Biochemist: A lone histidine sits on a helix in this site, among leucines, lysines and a loop bearing two tyrosines. The target is a phage ABA sandwich domain-containing protein from Brevibacillus, and the binder is a nanobody.

Target sequence: MTREQALELHKLGFLKTYYDGEIAPCDFYSFKDEEWILGGRILPQGDLLAPEEVISGGIWLPSIQDLLYWLSDHDFTFVIESKERGHGYKVNVCKEEKNYMGKGGTVEFALYKVIVRILEQKR

Starting nanobody: QVQLQESGGGLVQPGGSLRLSCAASGTTVRLLFMGWYRQAPGKERELVASIFSNGETVYAESVEGRFTISRDNVKNTLYLQMNSLKPEDTAMYYCRDQLRGSWGQGTQVTVSS

Predicted complex (target, then binder):
């Protein structure tokens, strides 16, 4: 997920659950100018950051699992279909009478688009 | 624990302005990652604005250009300047310490003629 996409989700109210001020394993954060933390508190330059510095200074980049967890936590059901090689993915997301469909070259992008539509339509 | 207390809400006419304040207290309080949220009756709580440790700010599309988040780490106070208020801005406004996940009690903003 790009920093711009993660910022859009944040603006729309996409919230992360934290582990008492710790970074979950495999979390990614984007700092301005494309700096990032992979599964820890170390920048690509080798600098060590405290968890509070990472959480407060970076933009959390949700994974596919984080996007799916968010859907389940908000009582959505979903089906993800893989097409033939090179034809991408289709995601169907449902809650009550509402249905959302997204397509993308990656599952992540398809889920991102659906979640943006969900958050924009809650207005 | 961090305690957050909002103030500055009230009744205002459309086109008016309000400034919300959120006083933070605790033994070692620093406002590194803060946000304002709002909740209208029958709706989910939504983000209004966030401020990051480096001073970078983000806004919900519905308030961008009208609202300004800021902080004063000497006074341990978070602010929301709300200009050009609309009836749609009517909600309970909450301050959040986004590092710790703590919420304030909320302050009511009502925009009505």
């Amino acid at each position: 997920m790009t920093r711009e996409q993660a910022l859009e989700l944040h603006k729309l109210g996409f919230l992360k659950t934290y582990y008492d001020g710790e970074i979950a394993p495999c979390d990614f954060y984007s700092f301005k100018d494309e700096e990032w933390i992979l599964g820890g508190r170390i920048l690509p330059q080798g600098d060590l950051l405290a968890p509070e510095e990472v959480i407060s200074g970076g933009i959390w980049l949700p994974s596919i699992q984080d996007l799916l967890y968010w859907l389940s936590d908000h009582d959505f059901t979903f089906v993800i279909e893989s097409k033939e090689r090179g034809h991408g993915y289709k995601v169907n997301v449902c809650k009550e009478e509402k249905n959302y469909m997204g397509k993308g070259g990656t599952v992540e992008f398809a889920l991102y688009k659906v979640i943006v539509r969900i958050l924009e339509q809650k207005r | 624990q961090v305690q957050l207390q909002e103030s500055g809400g009230g009744l205002v006419q459309p086109g008016g302005s309000l400034r919300l304040s959120c006083a933070a207290s605790g033994t070692t309080v620093r406002l590194l990652f803060m946000g304002w949220y709002r909740q209208a009756p029958g709706k989910e709580r939504e983000l209004v604005a966030s401020i990051f440790s480096n001073g970078e700010t983000v806004y919900a599309e519905s308030v961008e250009g009208r609202f300004t988040i800021s902080r004063d780490n000497v006074k341990n106070t978070l602010y929301l300047q709300m200009n050009s208020l609309k009836p749609e801005d009517t909600a309970m406004y909450y301050c959040r310490d986004q590092l710790r996940g703590s919420w304030g009690q909320g302050t009511q903003v009502t925009v009505s003629s």

Structural biologist: All structures and binding effects here are computed, not measured. Numbering runs sequentially along each chain rather than by an antibody scheme. Mutations are always in the nanobody, and each mutant is compared with the working design, the best so far.

Biochemist: What does Phe33Leu do in CDR1?

Structural biologist: The starting design has no reliable placement on the target, so Phe33 has no known partners. The mutant comes out behind in the prediction. It is equally unsettled, leaving no contacts to explain why.

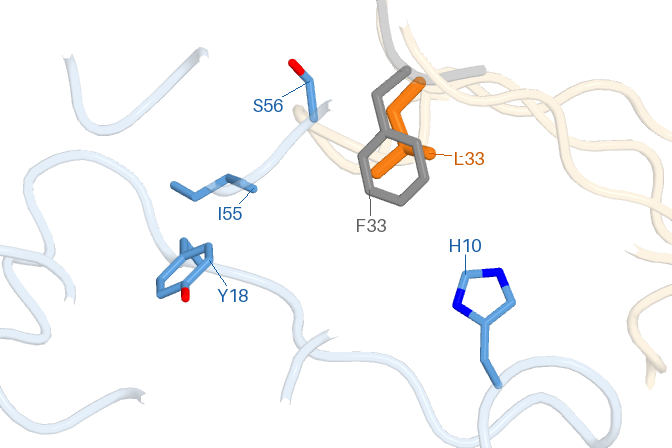
Phe33Leu near target His10, Ile55 and Ser56, with old side chains gray, new ones orange and target residues blue. Dashes in these pictures mark polar contacts in a single prediction; the description keeps to bonds found in a majority of the models.

Biochemist: And Asn54Thr + Leu99Ile, in CDR2 and CDR3?

Structural biologist: Neither original residue has defined contacts. Predicted binding is much stronger, and this becomes the working design. A definite pose emerges, with Thr54 against target Gly57 and Ile99 against target Ile55 and Ser56. Both new side chains branch close to the backbone, which may steady the loops, but neither can take sole credit.

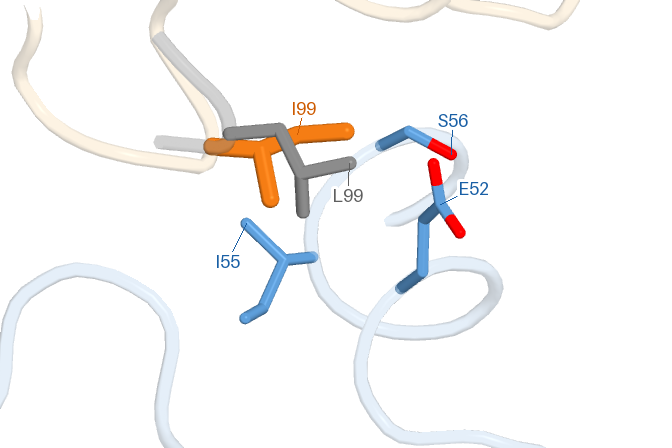
Leu99Ile beside target Glu52, Ile55 and Ser56.

Biochemist: What about Leu32Thr?

Structural biologist: Leu32, in CDR1, rests on target Glu52 and Ser56. Computed binding goes down. Threonine only grazes Ser56. The binder's Leu31 gains a backbone hydrogen bond to that serine and Phe52 reaches target Gly57, but Arg30 loses its salt bridge to target Glu52 and Phe33 leaves Ser56. The losses apparently outweigh the gains.

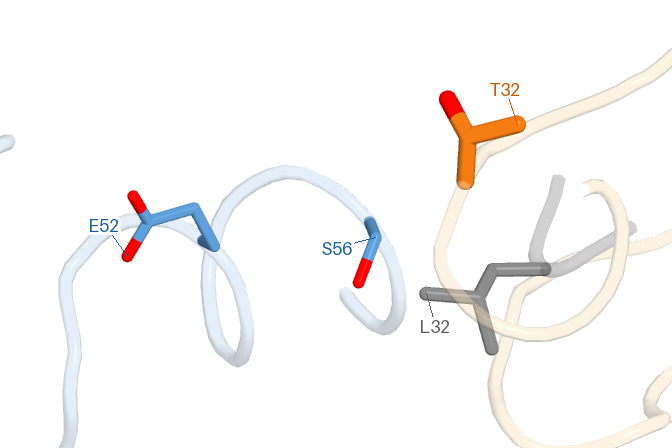
Leu32Thr with target Glu52 and Ser56.

Biochemist: Then Leu32Gln, at the same position?

Structural biologist: It replaces the same packing on target Glu52 and Ser56, and the calculation disfavors it. Glutamine is long enough but merely brushes both, suggesting that leucine's nonpolar shape fits this pose better than either polar substitute.

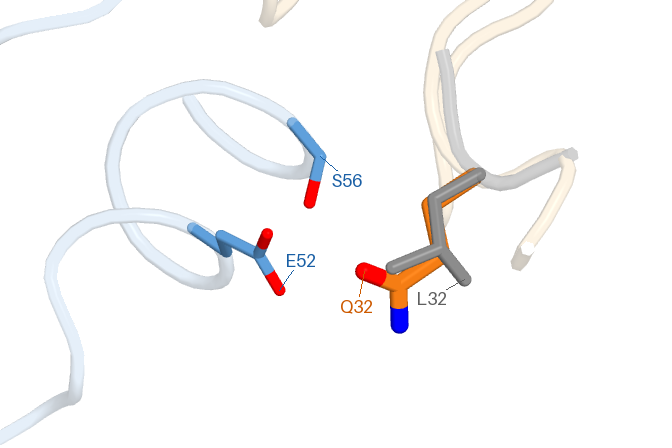
Leu32Gln with target Glu52 and Ser56.

Biochemist: How does Leu32Arg + Phe33Ile + Ile99Phe fare?

Structural biologist: All three original residues touch target Ser56, with Leu32 also on Glu52, Phe33 on His10 and Ile99 on Ile55. The mutant is predicted to destabilize the complex severely. No dependable pose survives, perhaps because so much packing around one serine is reshaped at once.

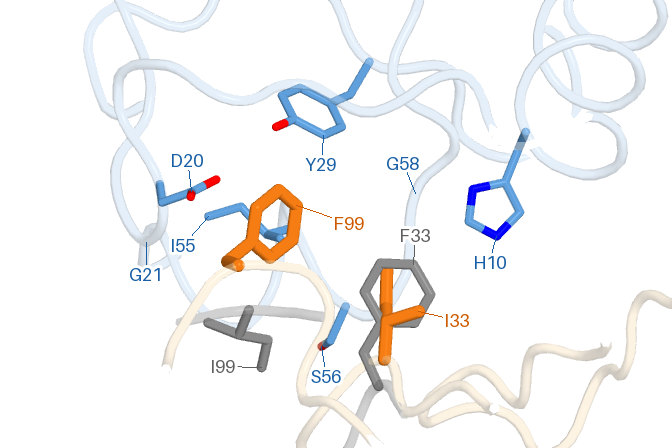
Ile99Phe and Phe33Ile overlaid on the working design's pose, near target His10, Ile55 and Ser56.

Biochemist: In CDR2, what of Phe52Tyr + Val58His + Tyr59Asn?

Structural biologist: Phe52 lies against target Ile59, Val58 covers target Leu7 and Lys11, and Tyr59 skims that lysine. Predicted binding is far weaker. The placement becomes uncertain. Added polarity may suit these greasy contacts poorly, though the three effects cannot be separated.

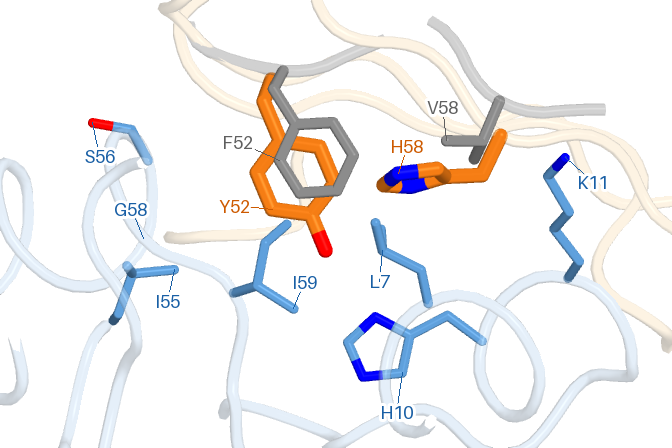
Phe52Tyr and Val58His near target Leu7, Lys11 and Ile59.

Biochemist: And Phe33Gln + Phe52Leu?

Structural biologist: The Phe33 ring meets target His10 and Ser56, and the Phe52 ring meets target Ile59. This mutant falls far behind in the prediction, with no settled pose. Removing both rings plausibly takes away too much nonpolar surface.

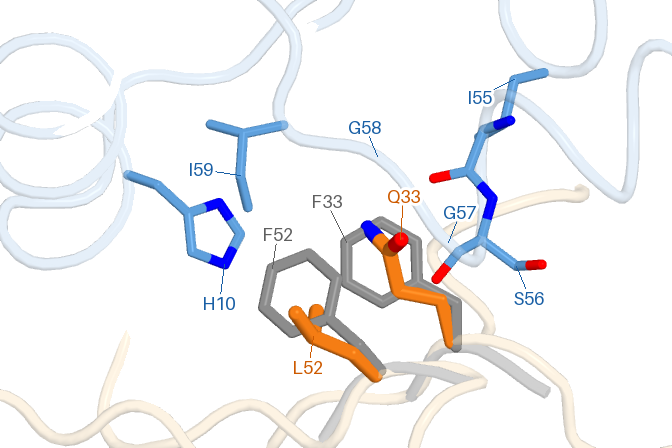
Phe52Leu and Phe33Gln overlaid on the working design's pose, near target His10, Ser56 and Ile59.

Biochemist: What happens with Ser50Lys + Val58Ser?

Structural biologist: Ser50, in CDR2, nestles against target His10 and hydrogen-bonds to it, while Val58 sits on target Leu7 and Lys11. Computed binding drops sharply, and the nanobody has no clear position. Lysine may crowd the histidine, and serine would cover little of the leucine.

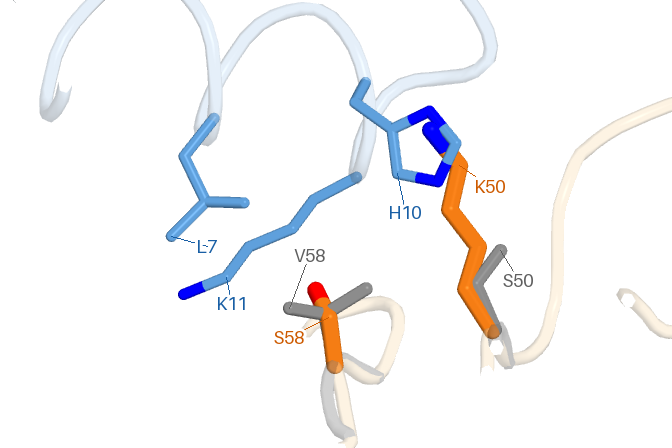
Ser50Lys and Val58Ser overlaid on the working design's pose, near target Leu7, His10 and Lys11.

Biochemist: How about Glu56Leu?

Structural biologist: Glu56, in CDR2, forms a salt bridge with target Arg3. The calculation favors the mutant, making it the working design. Leucine lightly touches target Arg3, Leu7 and Ile59, while the binder's Leu32 loosens from target Glu52. Nonpolar cover might offset an exposed salt bridge, but such faint contacts hardly explain the gain.

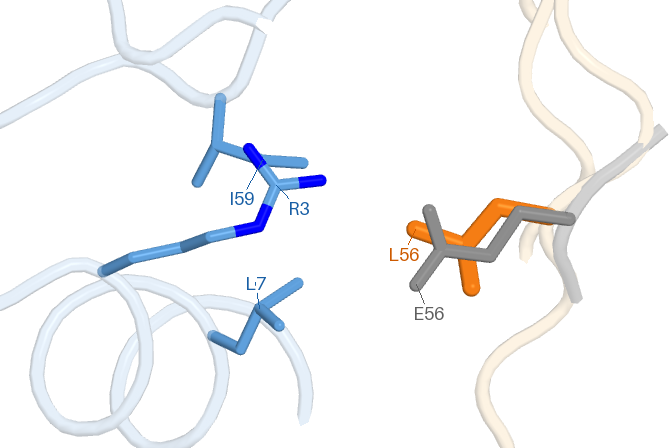
Glu56Leu with target Arg3, Leu7 and Ile59.

Biochemist: On that background, Leu32Thr + Gln98Glu?

Structural biologist: Leu32 now only skims target Glu52 and Ser56, and Gln98, in CDR3, skims target His10. Predicted binding is much weaker. Thr32 grazes Ser56 and Glu98 grazes target His10 and Leu15, although the binder's Phe52 and Thr54 gain packing on target Gly57 and Phe31, respectively. An unpaired charge near a leucine could be costly.

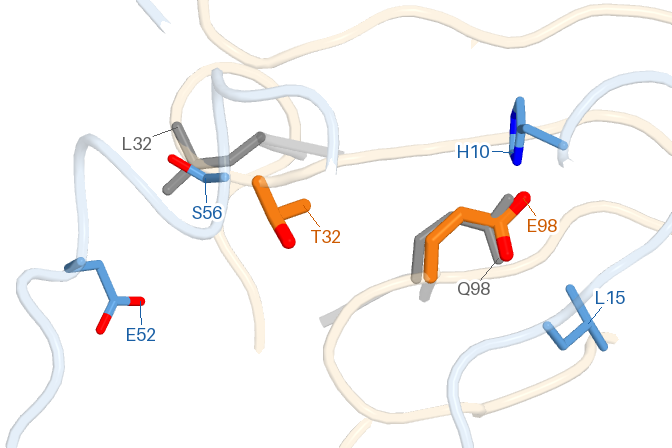
Gln98Glu and Leu32Thr with target His10, Leu15, Glu52 and Ser56.

Biochemist: And Leu32Thr alone here?

Structural biologist: Leu32 has those same light contacts with target Glu52 and Ser56. The mutant comes out behind in the prediction, though less than the pair, which implicates Glu98 in the extra loss. Thr32 brushes Ser56 and Phe52 gains target Gly57 and Gly58. However, Phe33 leaves target Ser56 and Arg96 leaves target Leu15, which may account for the decline.

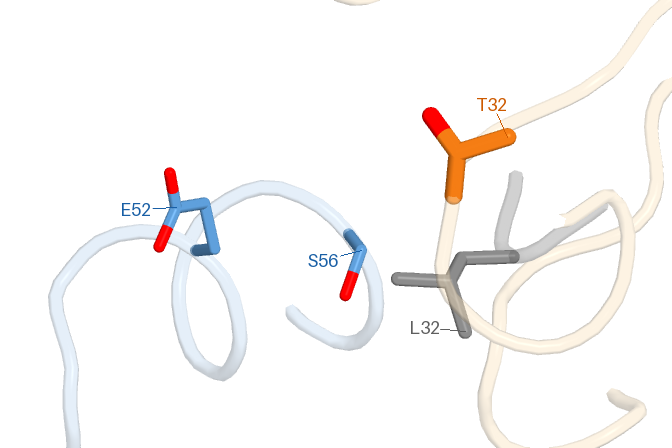
Leu32Thr beside target Glu52 and Ser56.

Biochemist: What does Phe33Leu + Gln98Glu give?

Structural biologist: Phe33 spans target His10, Ile55 and Ser56, and Gln98 just reaches His10. Computed binding goes down. Leu33 keeps only Ser56. Glu98 settles on target Leu15 as Arg96 leaves it, Val58 picks up target His10, and Ile99 loses target Ser56. Either reduced packing or the new charge could be responsible.

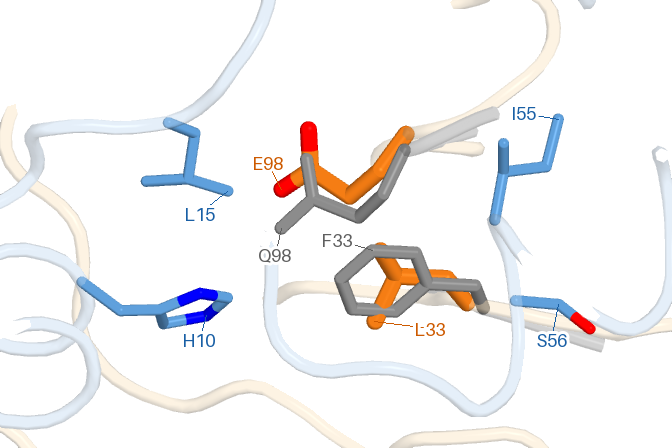
Phe33Leu and Gln98Glu with target His10, Leu15, Ile55 and Ser56.

Biochemist: And Leu32Thr + Phe33Leu + Leu56Glu?

Structural biologist: Leu32 brushes target Glu52 and Ser56, Phe33 covers target His10, Ile55 and Ser56, and Leu56 grazes target Arg3, Leu7 and Ile59. The combination is predicted to stabilize the complex and becomes the working design.

The pose shifts. Thr32 skims target Ser56, Leu33 rests on target His10, and Glu56 regains the Arg3 salt bridge. Phe52 reaches target Gly57, and Gln98 lies on target Leu15 with a backbone hydrogen bond to Thr17. Arg96 and Ile99 give up target Leu15 and Ser56, respectively. Each substitution has been on the losing side before, so the two smaller CDR1 residues may work jointly to allow a different seating.

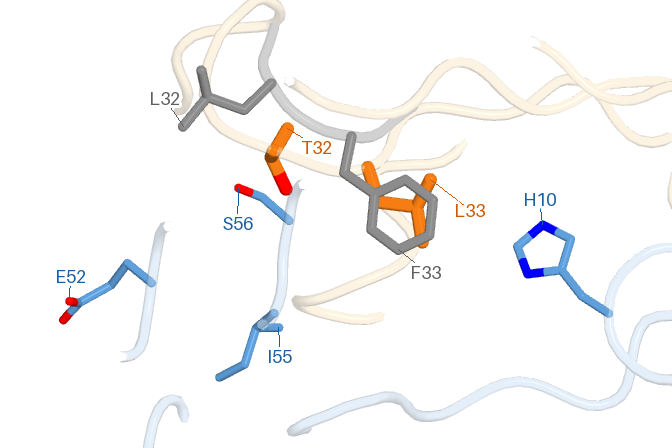
Phe33Leu and Leu32Thr with target His10, Glu52, Ile55 and Ser56.

Biochemist: What about Leu31Gln + Leu33Tyr + Arg100Val?

Structural biologist: In CDR1, Leu31 grazes target Ser56 and Leu33 contacts target His10. In CDR3, Arg100 skims target Thr17, Tyr18 and Tyr19. The calculation strongly disfavors this mutant and finds no trustworthy pose. Tyrosine may be too bulky for the shifted seating, but either other mutation could contribute.

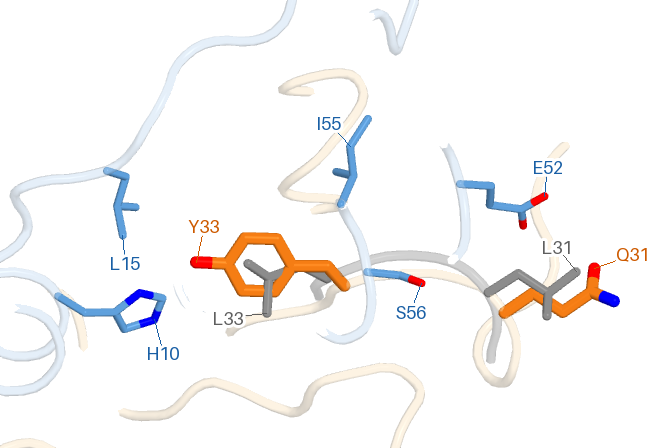
Leu33Tyr and Leu31Gln near target His10, Ile55 and Ser56.

Biochemist: And Arg100His by itself?

Structural biologist: Arg100 has only those glancing contacts with target Thr17 through Tyr19. Computed binding falls steeply. Histidine makes no lasting contact, and two backbone hydrogen bonds vanish, from Gln98 to target Thr17 and from Ile99 to target Tyr18. Arginine seems to help hold CDR3 along this loop.

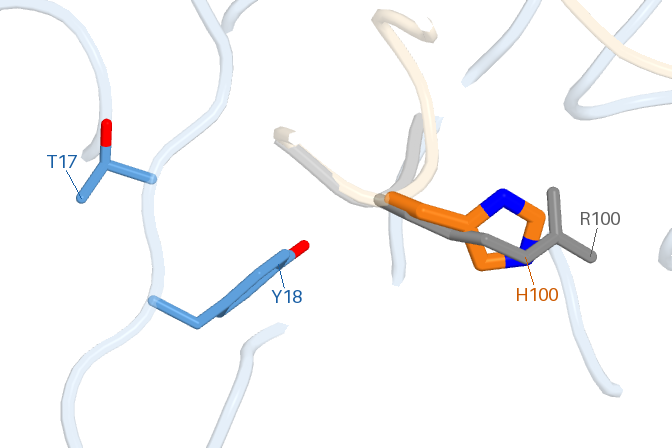
Arg100His with target Thr17 and Tyr18.

Biochemist: Next door, Gly101Ser?

Structural biologist: Gly101 lightly touches target Thr17 and Tyr19. Predicted binding is weaker. Serine brushes only Thr17. Framework Glu46 gains a salt bridge to target Arg123, but Gln98 loses its Thr17 bond and Val58 leaves target Leu7. The loop may need glycine's backbone freedom.

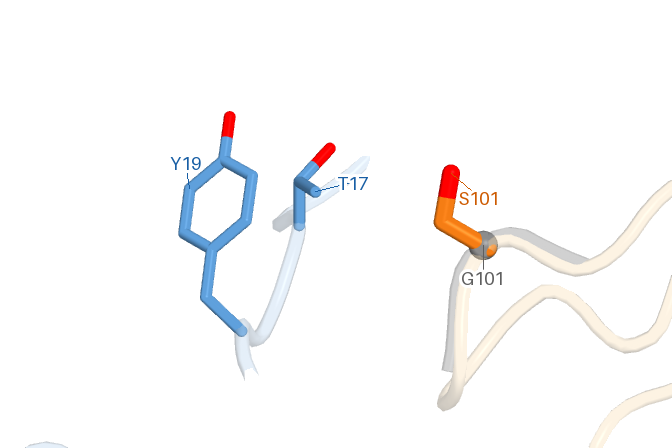
Gly101Ser with target Thr17 and Tyr19.

Biochemist: What does Ser53Ala + Tyr59Ala do?

Structural biologist: Ser53, in CDR2, sits against target Ser56 and shares a backbone-to-backbone hydrogen bond with it. Its hydroxyl also bonds to that serine's side chain and to the backbone of Ser56 and Gly57. Tyr59 just reaches target Lys11. The mutant comes out far behind in the prediction. Ala53 keeps the packing and backbone bond, and Ala59 still grazes Lys11, so the missing Ser53 hydroxyl is the likelier cause.

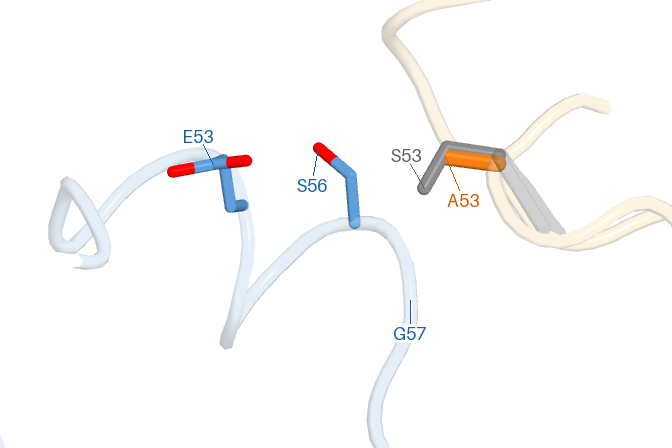
Ser53Ala with target Glu53, Ser56 and Gly57.

Biochemist: And Leu31Trp + Ser53Lys + Ile99Thr?

Structural biologist: Leu31 skims target Ser56, Ser53 holds that hydrogen-bond network, and Ile99 rests on target Ile55 while pairing backbones with Tyr18. The mutations are predicted to destabilize the complex greatly, leaving no credible pose. Lysine probably cannot replace the snug hydroxyl, although bulky tryptophan and less greasy threonine may share the blame.

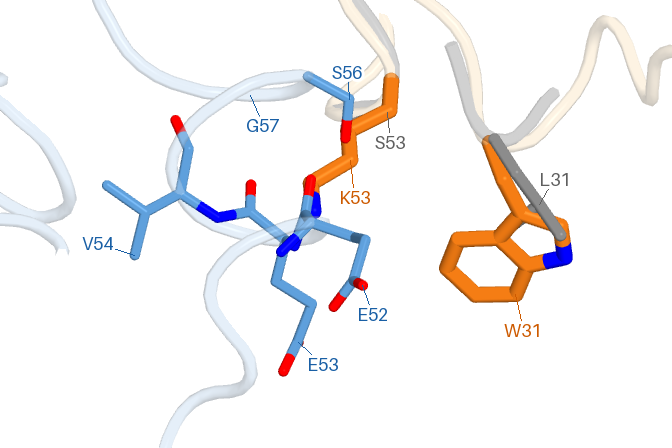
Ser53Lys and Leu31Trp overlaid on the working design's pose, near target Glu53, Ser56 and Gly57.

Biochemist: Which design is best overall?

Structural biologist: The one carrying Leu32Thr + Phe33Leu + Asn54Thr + Leu99Ile, with Glu56 restored. Its predicted binding is far stronger than the starting design's, and its interface is modelled with confidence.

Final nanobody: QVQLQESGGGLVQPGGSLRLSCAASGTTVRLTLMGWYRQAPGKERELVASIFSTGETVYAESVEGRFTISRDNVKNTLYLQMNSLKPEDTAMYYCRDQIRGSWGQGTQVTVSS

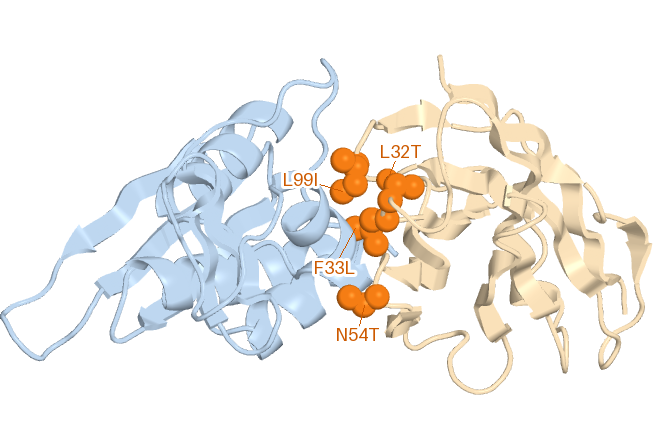
The final complex, with the target pale blue, the binder pale orange and side chains that differ from the start as orange spheres.

Biochemist: So what does this target want from a binder?

Structural biologist: The predictions favor surrounding target His10 with nonpolar Leu33, framework Leu47 and aromatic Phe52, plus a small hydrogen-bonding Ser50. Target Ser56 and Gly57 call for the hydroxyl of Ser53, with Thr54 alongside. Compact hydrophobic side chains suit position 58, over target Leu7 and Lys11, and position 99, on target Ile55. Glu56 pairs with target Arg3, although leucine is preferred in the earlier pose.

Along the target's loop, Gln98 and Ile99 make backbone bonds to Thr17 and Tyr18, apparently supported by Arg100 and Gly101, while Arg96 hydrogen-bonds to target Tyr19.

The calculations argue against negative charge at 98, replacing Arg100 or Gly101, and combinations that put lysine in place of Ser50 or Ser53 or polar residues at 58. Thr32 and Leu33 are favored only together, in the design that also has Glu56.